# A nanobody meets an anti-sigma factor antagonist

The starting design is a 123-residue nanobody that rests all three of its binding loops, CDR1, CDR2 and CDR3, on a mostly helical face of an anti-sigma factor antagonist from Dactylosporangium. None of the binders here has been made or tested, so every structure and binding effect is a prediction.

Target sequence: MNSDRRSGSGLTITAAAGPGGVVLVASGALDYHSSEHFAAAVNEAFADGAAELVAELSALSYCDSSGVAALVRAHKQAMREGRRFVVRNPDTTLSRVLALTGLDSVLTIEH

Starting nanobody: QVKLEESGGGSVQAGGSLRLSCAASGHTYGFNVMGWFRQVPGKEREGVARINVDFDIPWYADSVRDRFTISQDNAKNTVYLQMNSLKLEDTAIYYCTLLVVPVTPDQPDYEVWGQGTQVTVSS

A model of the two together, with the target as the first chain:
């Protein structure tokens, strides 16, 4: 209980070890209300020295414009710091948004 | 309803430059991708350049890469296409376009097209 002060945001993030660094498993909603929660988790992972950060989105049920902006900010931060940010398993709706907006040519997307 | 106001265009000698402008008016809900298609009469329209105005991400057709630059002024909701080193094959009607990509899955994306602006390059 005390370790999750953001339980009311609708987003749950679980950090796990990955081959190149950290995997953030996101579930629930990445939106206006939760985008700062996501950004904080990204900041913490990079501050802890992760060379690669994977945002695992297979359990994400919703993503709006603020959520997409949070993904872009994580990408830009990774570039500034010489690190790698990967978006993994976006759902069909988010994949379509990323393709139509041209963000799939900027973000590293894996499935 | 969103309207696109195009300006610029005209005639120039090969090797010259022109700048097109396109201002969007009205409200949109979602991400906005603005840019230009061009059409030689009797042929299909082809994409020239576009920019994701929300994230400042440009795209260019191979035929114009390194000669054309797309940019934006967010305060004026306006995008610009700087066309340098113009060639005879750049002669066409240039259409400003806006693609609106909604943030929710229950609303469709849609496109708005300008009236078109003639660009003529002569030798």
């Amino acid at each position: 209980m005390n370790s999750d002060r953001r339980s009311g945001s609708g987003l749950t993030i679980t950090a796990a070890a990955g081959p190149g660094g950290v995997v953030l498993v996101a579930s629930g909603a990445l939106d206006y209300h939760s985008s700062e929660h996501f950004a904080a988790a990204v900041n913490e992972a990079f501050a802890d020295g992760a060379a690669e950060l994977v945002a695992e989105l297979s359990a994400l049920s919703y993503c709006d414009s603020s959520g997409v902006a949070a993904l872009v900010r994580a990408h830009k931060q990774a570039m500034r710091e010489g690190r790698r940010f990967v978006v993994r398993n976006p759902d069909t709706t988010l994949s379509r948004v990323l393709a139509l907006t041209g963000l799939d040519s900027v973000l590293t997307i894996e499935h | 309803q969103v309207k696109l106001e195009e300006s610029g265009g005209g005639s120039v000698q090969a090797g010259g430059s022109l700048r097109l402008s396109c201002a969007a008016s009205g409200h949109t809900y979602g991400f906005n991708v603005m840019g230009w298609f061009r059409q030689v009469p009797g042929k299909e329209r082809e994409g020239v350049a576009r920019i994701n105005v929300d994230f400042d991400i440009p795209w260019y057709a191979d035929s114009v890469r390194d000669r054309f630059t797309i940019s934006q002024d967010n305060a004026k909701n306006t995008v610009y296409l700087q066309m340098n080193s113009l060639k005879l094959e750049d002669t066409a009607i240039y259409y400003c376009t806006l693609l609106v990509v909604p943030v929710t899955p229950d609303q469709p994306d849609y496109e708005v097209w300008g009236q078109g602006t003639q660009v003529t390059v002569s030798s």

Residues are numbered sequentially along each chain, without an antibody numbering scheme. In CDR1, Phe31 and Val33 meet around target Thr101. In CDR2, Asn52 hydrogen-bonds to that threonine's backbone, while Phe55 and Ile57 lie against hydrophobic residues around target Leu103. In CDR3, Val101 rests on target Val97, Leu100 and Thr101, Val103 sits against target Asp64 and Ser65, and Asp109 forms a salt bridge with target Arg96.

## CDR1 and CDR3

What does Phe31Leu + Pro105Arg do to the starting design? The binder's Phe31 lies against target Ser65, Val68, Val97 and Thr101, while its Pro105 only grazes target Thr93.

Predicted binding is much stronger, and this candidate becomes the working design. Leu31 keeps the ring's partners except Val97, and Arg105 still just brushes Thr93. A smaller hydrophobic side chain may fit more comfortably at position 31, though this candidate alone cannot divide the credit.

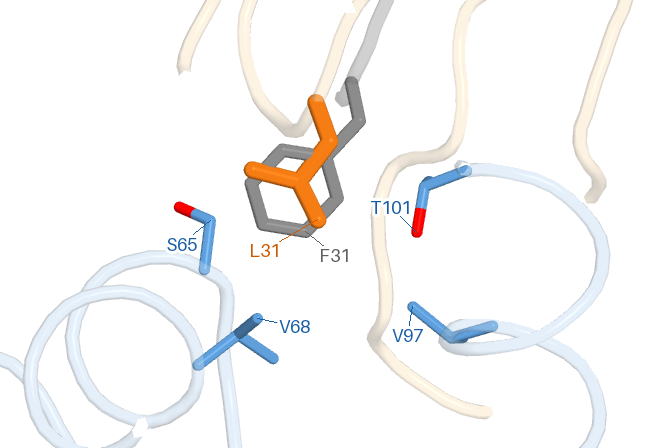
Phe31Leu, with the old side chain in gray, the new one in orange, and target Ser65, Val68, Val97 and Thr101 in blue. The close-ups each come from a single predicted structure, whose polar contacts are dashed; the discussion ignores those that don't recur across predictions.

How does Leu31Ile fare, replacing the leucine that touches target Ser65, Val68 and Thr101 with its isomer?

It is predicted to impair binding. Isoleucine holds on to Val68 and Thr101 but loses Ser65. The two side chains are similarly hydrophobic, so shape is the likely cause: isoleucine branches closer to the backbone.

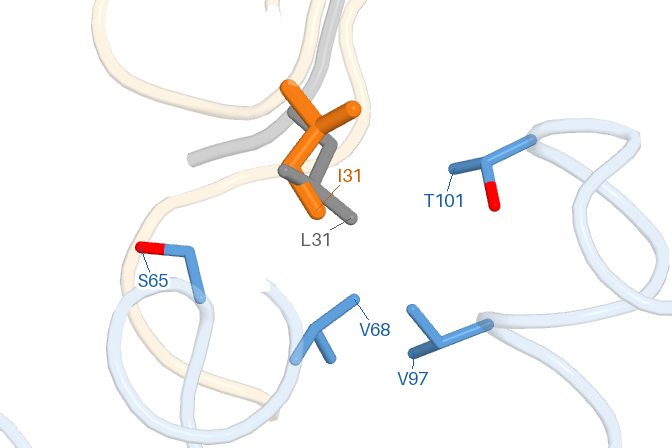
Leu31Ile beside target Ser65, Val68, Val97 and Thr101.

What happens with Leu99Phe, where the binder's leucine leans on target Leu100?

Predicted binding is far weaker. Phenylalanine still meets Leu100, but binder Val103 loses a contact it has with target Val97 in the working design. The larger ring may nudge the rest of CDR3 out of place.

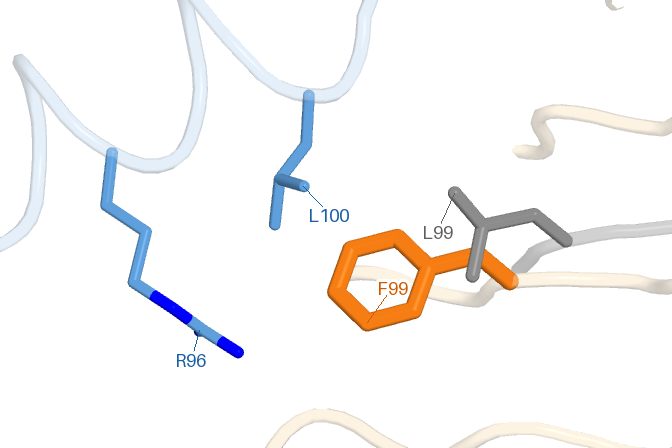
Leu99Phe near target Arg96 and Leu100.

## Around target Thr101 and Leu103

Binder Val33 rests against target Thr101, so what follows from Val33Pro?

Binding is predicted to weaken. Proline keeps that contact, and target Lys76 gains a hydrogen bond to the backbone of binder Phe55 and a contact with binder Ile57. These gains do not explain the result. Proline, which lacks a backbone NH, may disturb the strand leading out of CDR1.

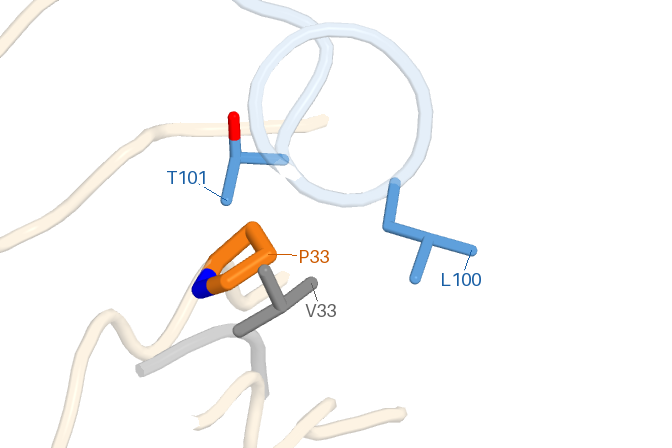
Val33Pro with target Leu100 and Thr101.

What is the effect of Phe55Gly, at a ring that spans target Val68, Ala69, Val72 and Leu103?

The substitution is predicted to impair binding severely, and the nanobody can no longer be placed reliably on the target. Glycine has no side chain to cover this hydrophobic patch, which suggests that the ring serves as an anchor.

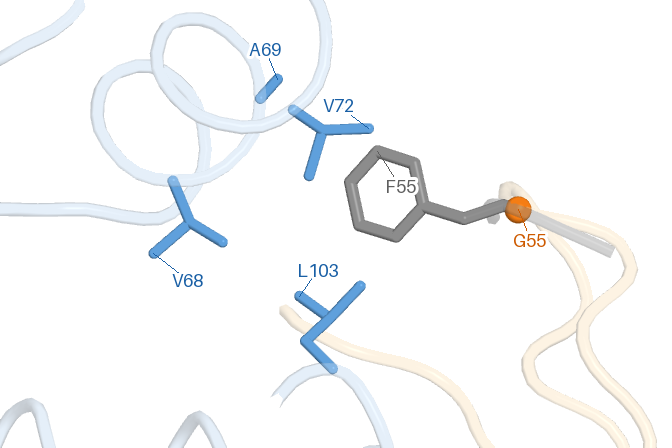
Phe55Gly laid onto the earlier design's pose, with target Val68, Ala69, Val72 and Leu103.

## Along CDR3 and across to CDR2

Does Arg105Ser matter, given the arginine's glancing contact with target Thr93?

Predicted binding is essentially unchanged, and the working design keeps Arg105. Serine makes no lasting contact with the target. Since the arginine seems dispensable, Phe31Leu probably supplies most of the earlier gain.

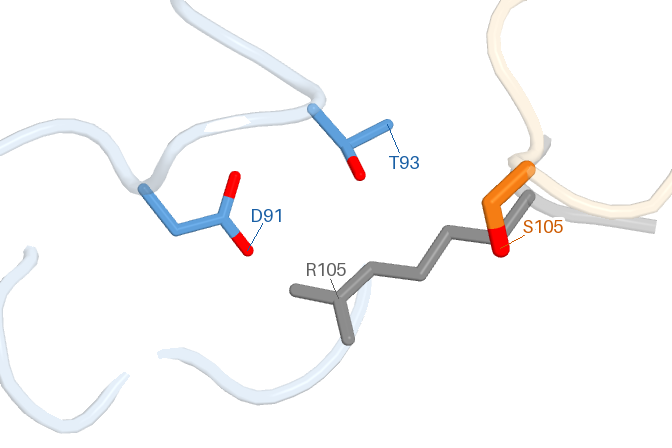
Arg105Ser near target Asp91 and Thr93.

What about Phe55Tyr + Leu99Gly? The binder's Phe55 covers target Val68, Ala69, Val72 and Leu103, and its Leu99 touches target Leu100.

Together they are predicted to impair binding. Tyr55 hydrogen-bonds to the backbone of Ala69 and stays on Val72 and Leu103, but leaves Val68. Gly99 has no stable target contact. Binder Asn52 settles against target Thr101, while binder Leu31 loses target Ser65 and Val68. The lost packing probably outweighs the new hydrogen bond, and either substitution could be responsible.

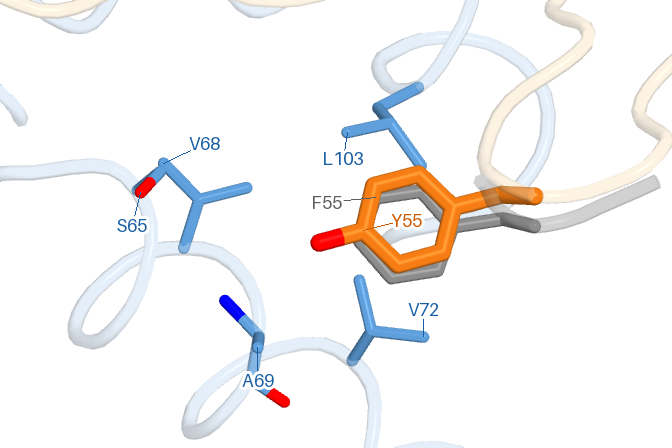
Phe55Tyr among target Ser65, Val68, Ala69, Val72 and Leu103.

What comes of Pro102Gly, at a CDR3 proline with no consistent target contact?

It is predicted to improve binding and joins the working design. The backbone of Gly102 hydrogen-bonds to target Arg96, and the backbone of binder Phe55 picks up a hydrogen bond to target Lys76. Proline restricts the backbone, whereas glycine allows many conformations, so the loop may now be free to turn toward the arginine.

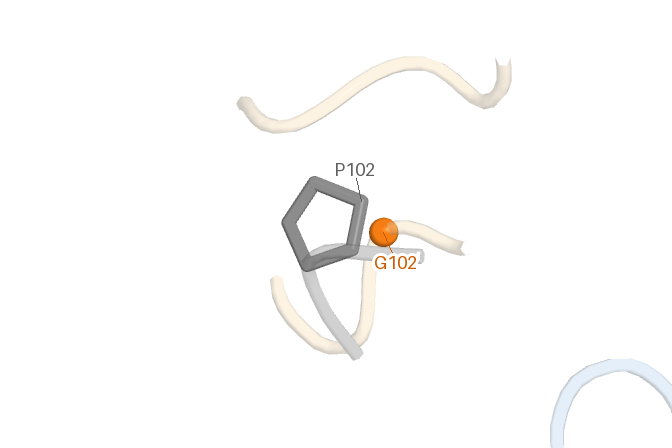
Pro102Gly, with no target residue close enough to be drawn.

## CDR1 and its CDR3 neighbors

How does the design respond to Val33Ala + Thr104Ser? Binder Val33 touches target Thr101, and binder Thr104 lies against Tyr62 in a target loop.

Predicted binding falls sharply. Ala33 no longer holds a contact with the target, and Ser104 only skims Tyr62. Both substitutions trim away methyl groups that probably provide useful packing, but their effects cannot be separated.

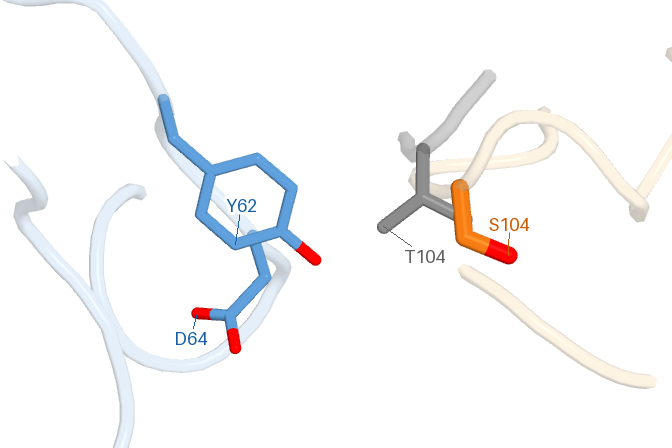
Thr104Ser beside target Tyr62 and Asp64.

Where does Leu31Ala lead, shortening the side chain that meets target Ser65, Val68 and Thr101?

This candidate has much weaker predicted binding. Alanine retains only a faint touch on Thr101, and the hydrogen bond between binder Phe55 and target Lys76 disappears. Although leucine seems to suit the site better than the larger phenylalanine, a lone methyl group apparently leaves it underfilled.

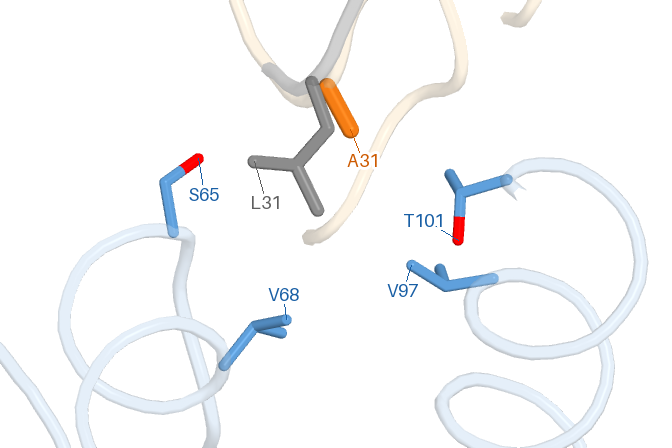
Leu31Ala with target Ser65, Val68, Val97 and Thr101.

What does Val33Ile + Gly102Tyr bring? The valine sits on target Thr101, and the glycine's backbone bonds to target Arg96.

The pair is predicted to impair binding. Ile33 still touches Thr101, but Tyr102 loses the hydrogen bond and finds no steady partner. Binder Val103 gains target Val68, binder Leu31 slips off target Ser65 and Val68, and binder Arg105 comes close to the likewise positive Arg96. Rearranged loops and charge repulsion may both contribute, with neither substitution singled out.

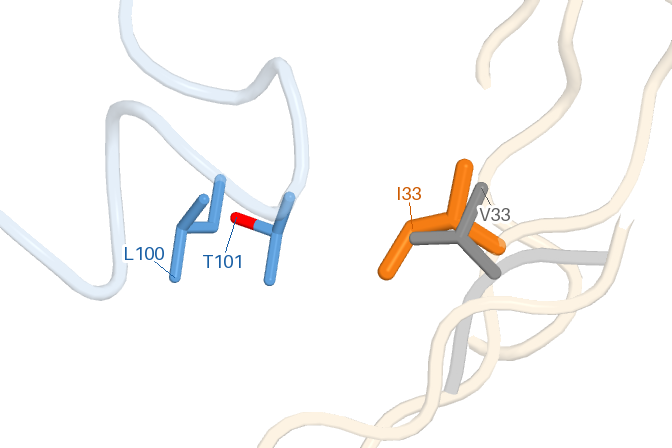
Val33Ile next to target Leu100 and Thr101.

## The outer stretch and middle of CDR3

Does Pro108Glu make a difference, at a binder proline with no regular partner on the target?

Predicted binding is stronger, so Glu108 is carried into the working design. The glutamate has no regular partner either, leaving the gain unexplained by contacts. A change in loop flexibility or overall charge is one possibility.

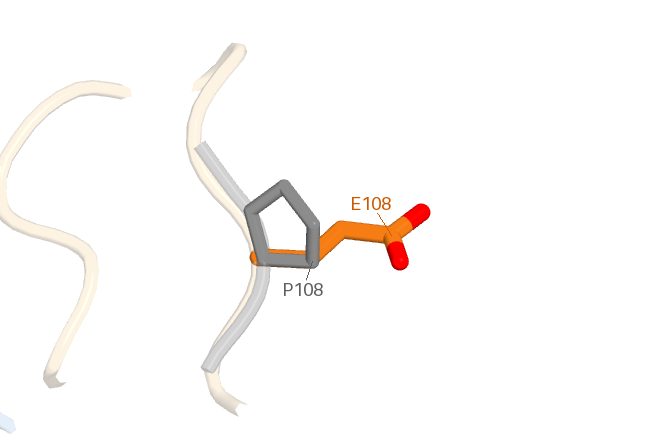
Pro108Glu, with no target residue near enough to appear.

How does Val103Tyr play out, where the binder's valine nestles against target Asp64, Ser65 and Val97?

It is predicted to impair binding greatly. Tyrosine keeps Asp64 and Ser65 but loses Val97, and neighboring binder Thr104 loses its own contact with Asp64. The ring is probably too bulky for this space between a target loop and helix.

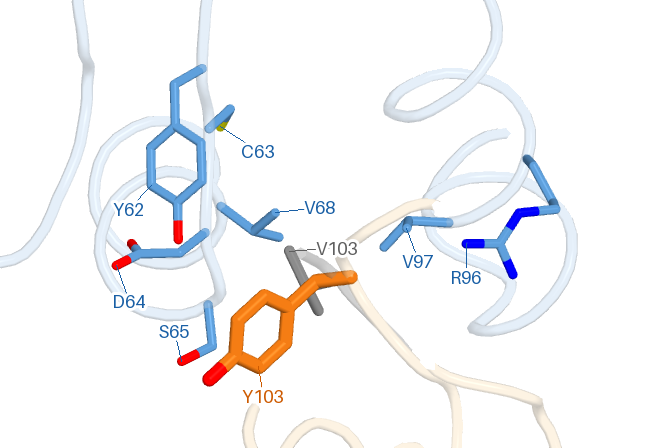
Val103Tyr among target Tyr62, Cys63, Asp64, Ser65, Val68, Arg96 and Val97.

## From target Thr101 to Ser65

What results from Val33Ile + Asn52Asp? Both binder residues meet target Thr101, the valine through packing and the asparagine through a hydrogen bond to its backbone.

Predicted binding is far weaker, and no dependable bound arrangement emerges. Asparagine's side chain can donate a hydrogen bond to a backbone carbonyl, which negatively charged aspartate cannot. That is a plausible cause, but Ile33 appears in another weakened candidate and may share the blame.

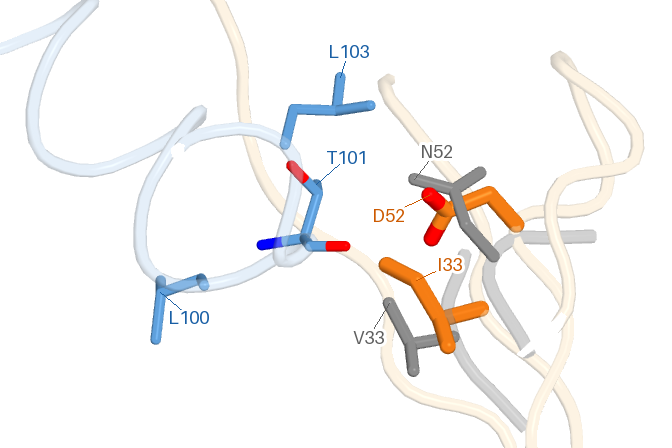
Val33Ile + Asn52Asp with target Leu100, Thr101 and Leu103.

What if Leu31Glu puts a charge where leucine contacts target Ser65, Val68 and Thr101?

The substitution is predicted to impair binding. Glutamate hydrogen-bonds to Ser65 and stays against Thr101 but gives up Val68, while binder Ile57 gains a contact with target Leu103. The new bond probably cannot repay the lost hydrophobic packing and the cost of partly burying a charge.

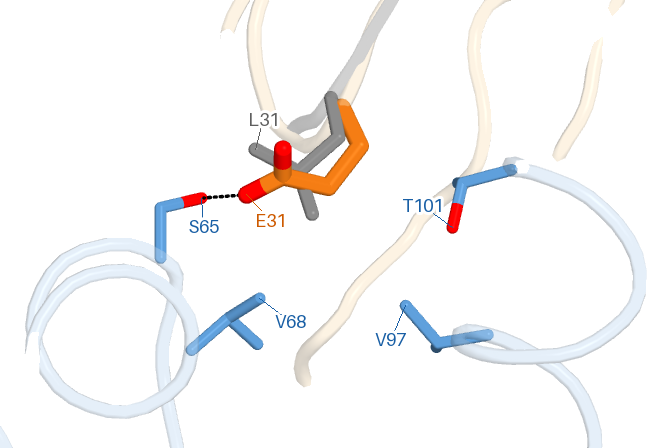
Leu31Glu facing target Ser65, Val68, Val97 and Thr101.

How does Val33Arg + Phe55Met compare with the working design? The valine touches target Thr101, and the phenylalanine covers target Val68, Ala69, Val72 and Leu103.

Its predicted binding is weaker. Both new side chains keep those partners, and the Met55 backbone hydrogen-bonds to target Lys76, though binder Thr104 loses target Asp64. The contacts explain little here. Flexible methionine may cover the patch less well than a ring, or arginine may be awkward in the valine's place.

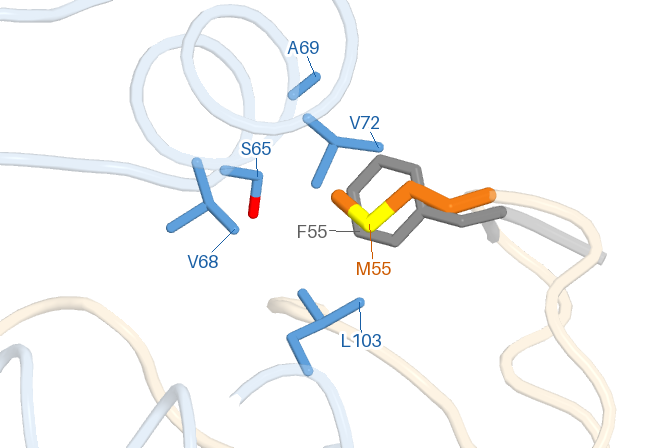
Phe55Met against target Ser65, Val68, Ala69, Val72 and Leu103.

What does Val103Leu do, adding one carbon to the binder side chain that touches target Asp64, Ser65 and Val97?

Binding is predicted to suffer. Leucine keeps the same partners and binder Asp109 gains a contact with target Leu100, but binder Thr104 comes away from target Tyr62 and Asp64. As with tyrosine, extra bulk here seems to displace the neighboring threonine.

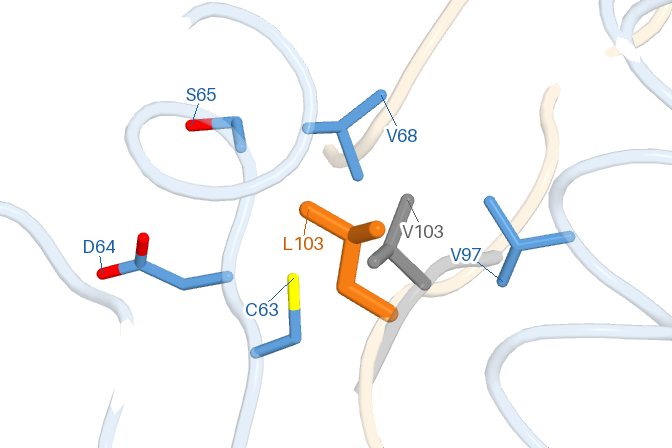
Val103Leu with target Cys63, Asp64, Ser65, Val68 and Val97.

## The whole interface

The best design overall carries Phe31Leu + Pro102Gly + Pro105Arg + Pro108Glu. Its predicted binding is much stronger than that of the starting design, and its interface is modelled with confidence.

Final sequence: QVKLEESGGGSVQAGGSLRLSCAASGHTYGLNVMGWFRQVPGKEREGVARINVDFDIPWYADSVRDRFTISQDNAKNTVYLQMNSLKLEDTAIYYCTLLVVGVTRDQEDYEVWGQGTQVTVSS

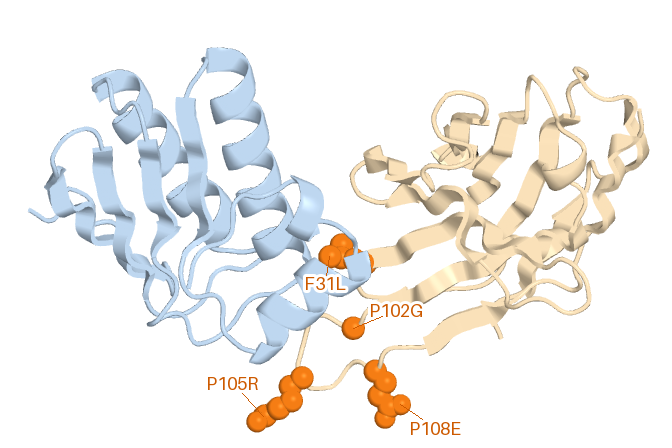
The final complex, with the target in pale blue, the binder in pale orange and the side chains that differ from the start as orange spheres.

Against this target, the predictions favor hydrophobic side chains of closely matched size. Binder position 31 does best with leucine, which reaches target Ser65, Val68 and Thr101. Position 55 favors phenylalanine over the patch around target Val72 and Leu103. Binder position 103 favors a compact valine, which leaves its neighbor Thr104 against target Tyr62 and Asp64. Binder Val33 is worth keeping, as is Leu99, while the contacts of binder Ile57 and Val101 are never probed by substitution.

Polar contacts complete the modelled interface. Binder Asn52 bonds to the backbone of target Thr101, and target Arg96 pairs with both binder Asp109 and the backbone of a flexible Gly102. Glutamate is favored over proline at binder position 108 for unclear reasons, and position 105 accepts arginine or serine about equally.

The predictions argue against stripping the side chain from binder position 31 or 55, adding bulk at 99 or 103, and placing proline at 33 or glutamate at 31. They also favor keeping existing hydrophobic packing over trading it for a new hydrogen bond.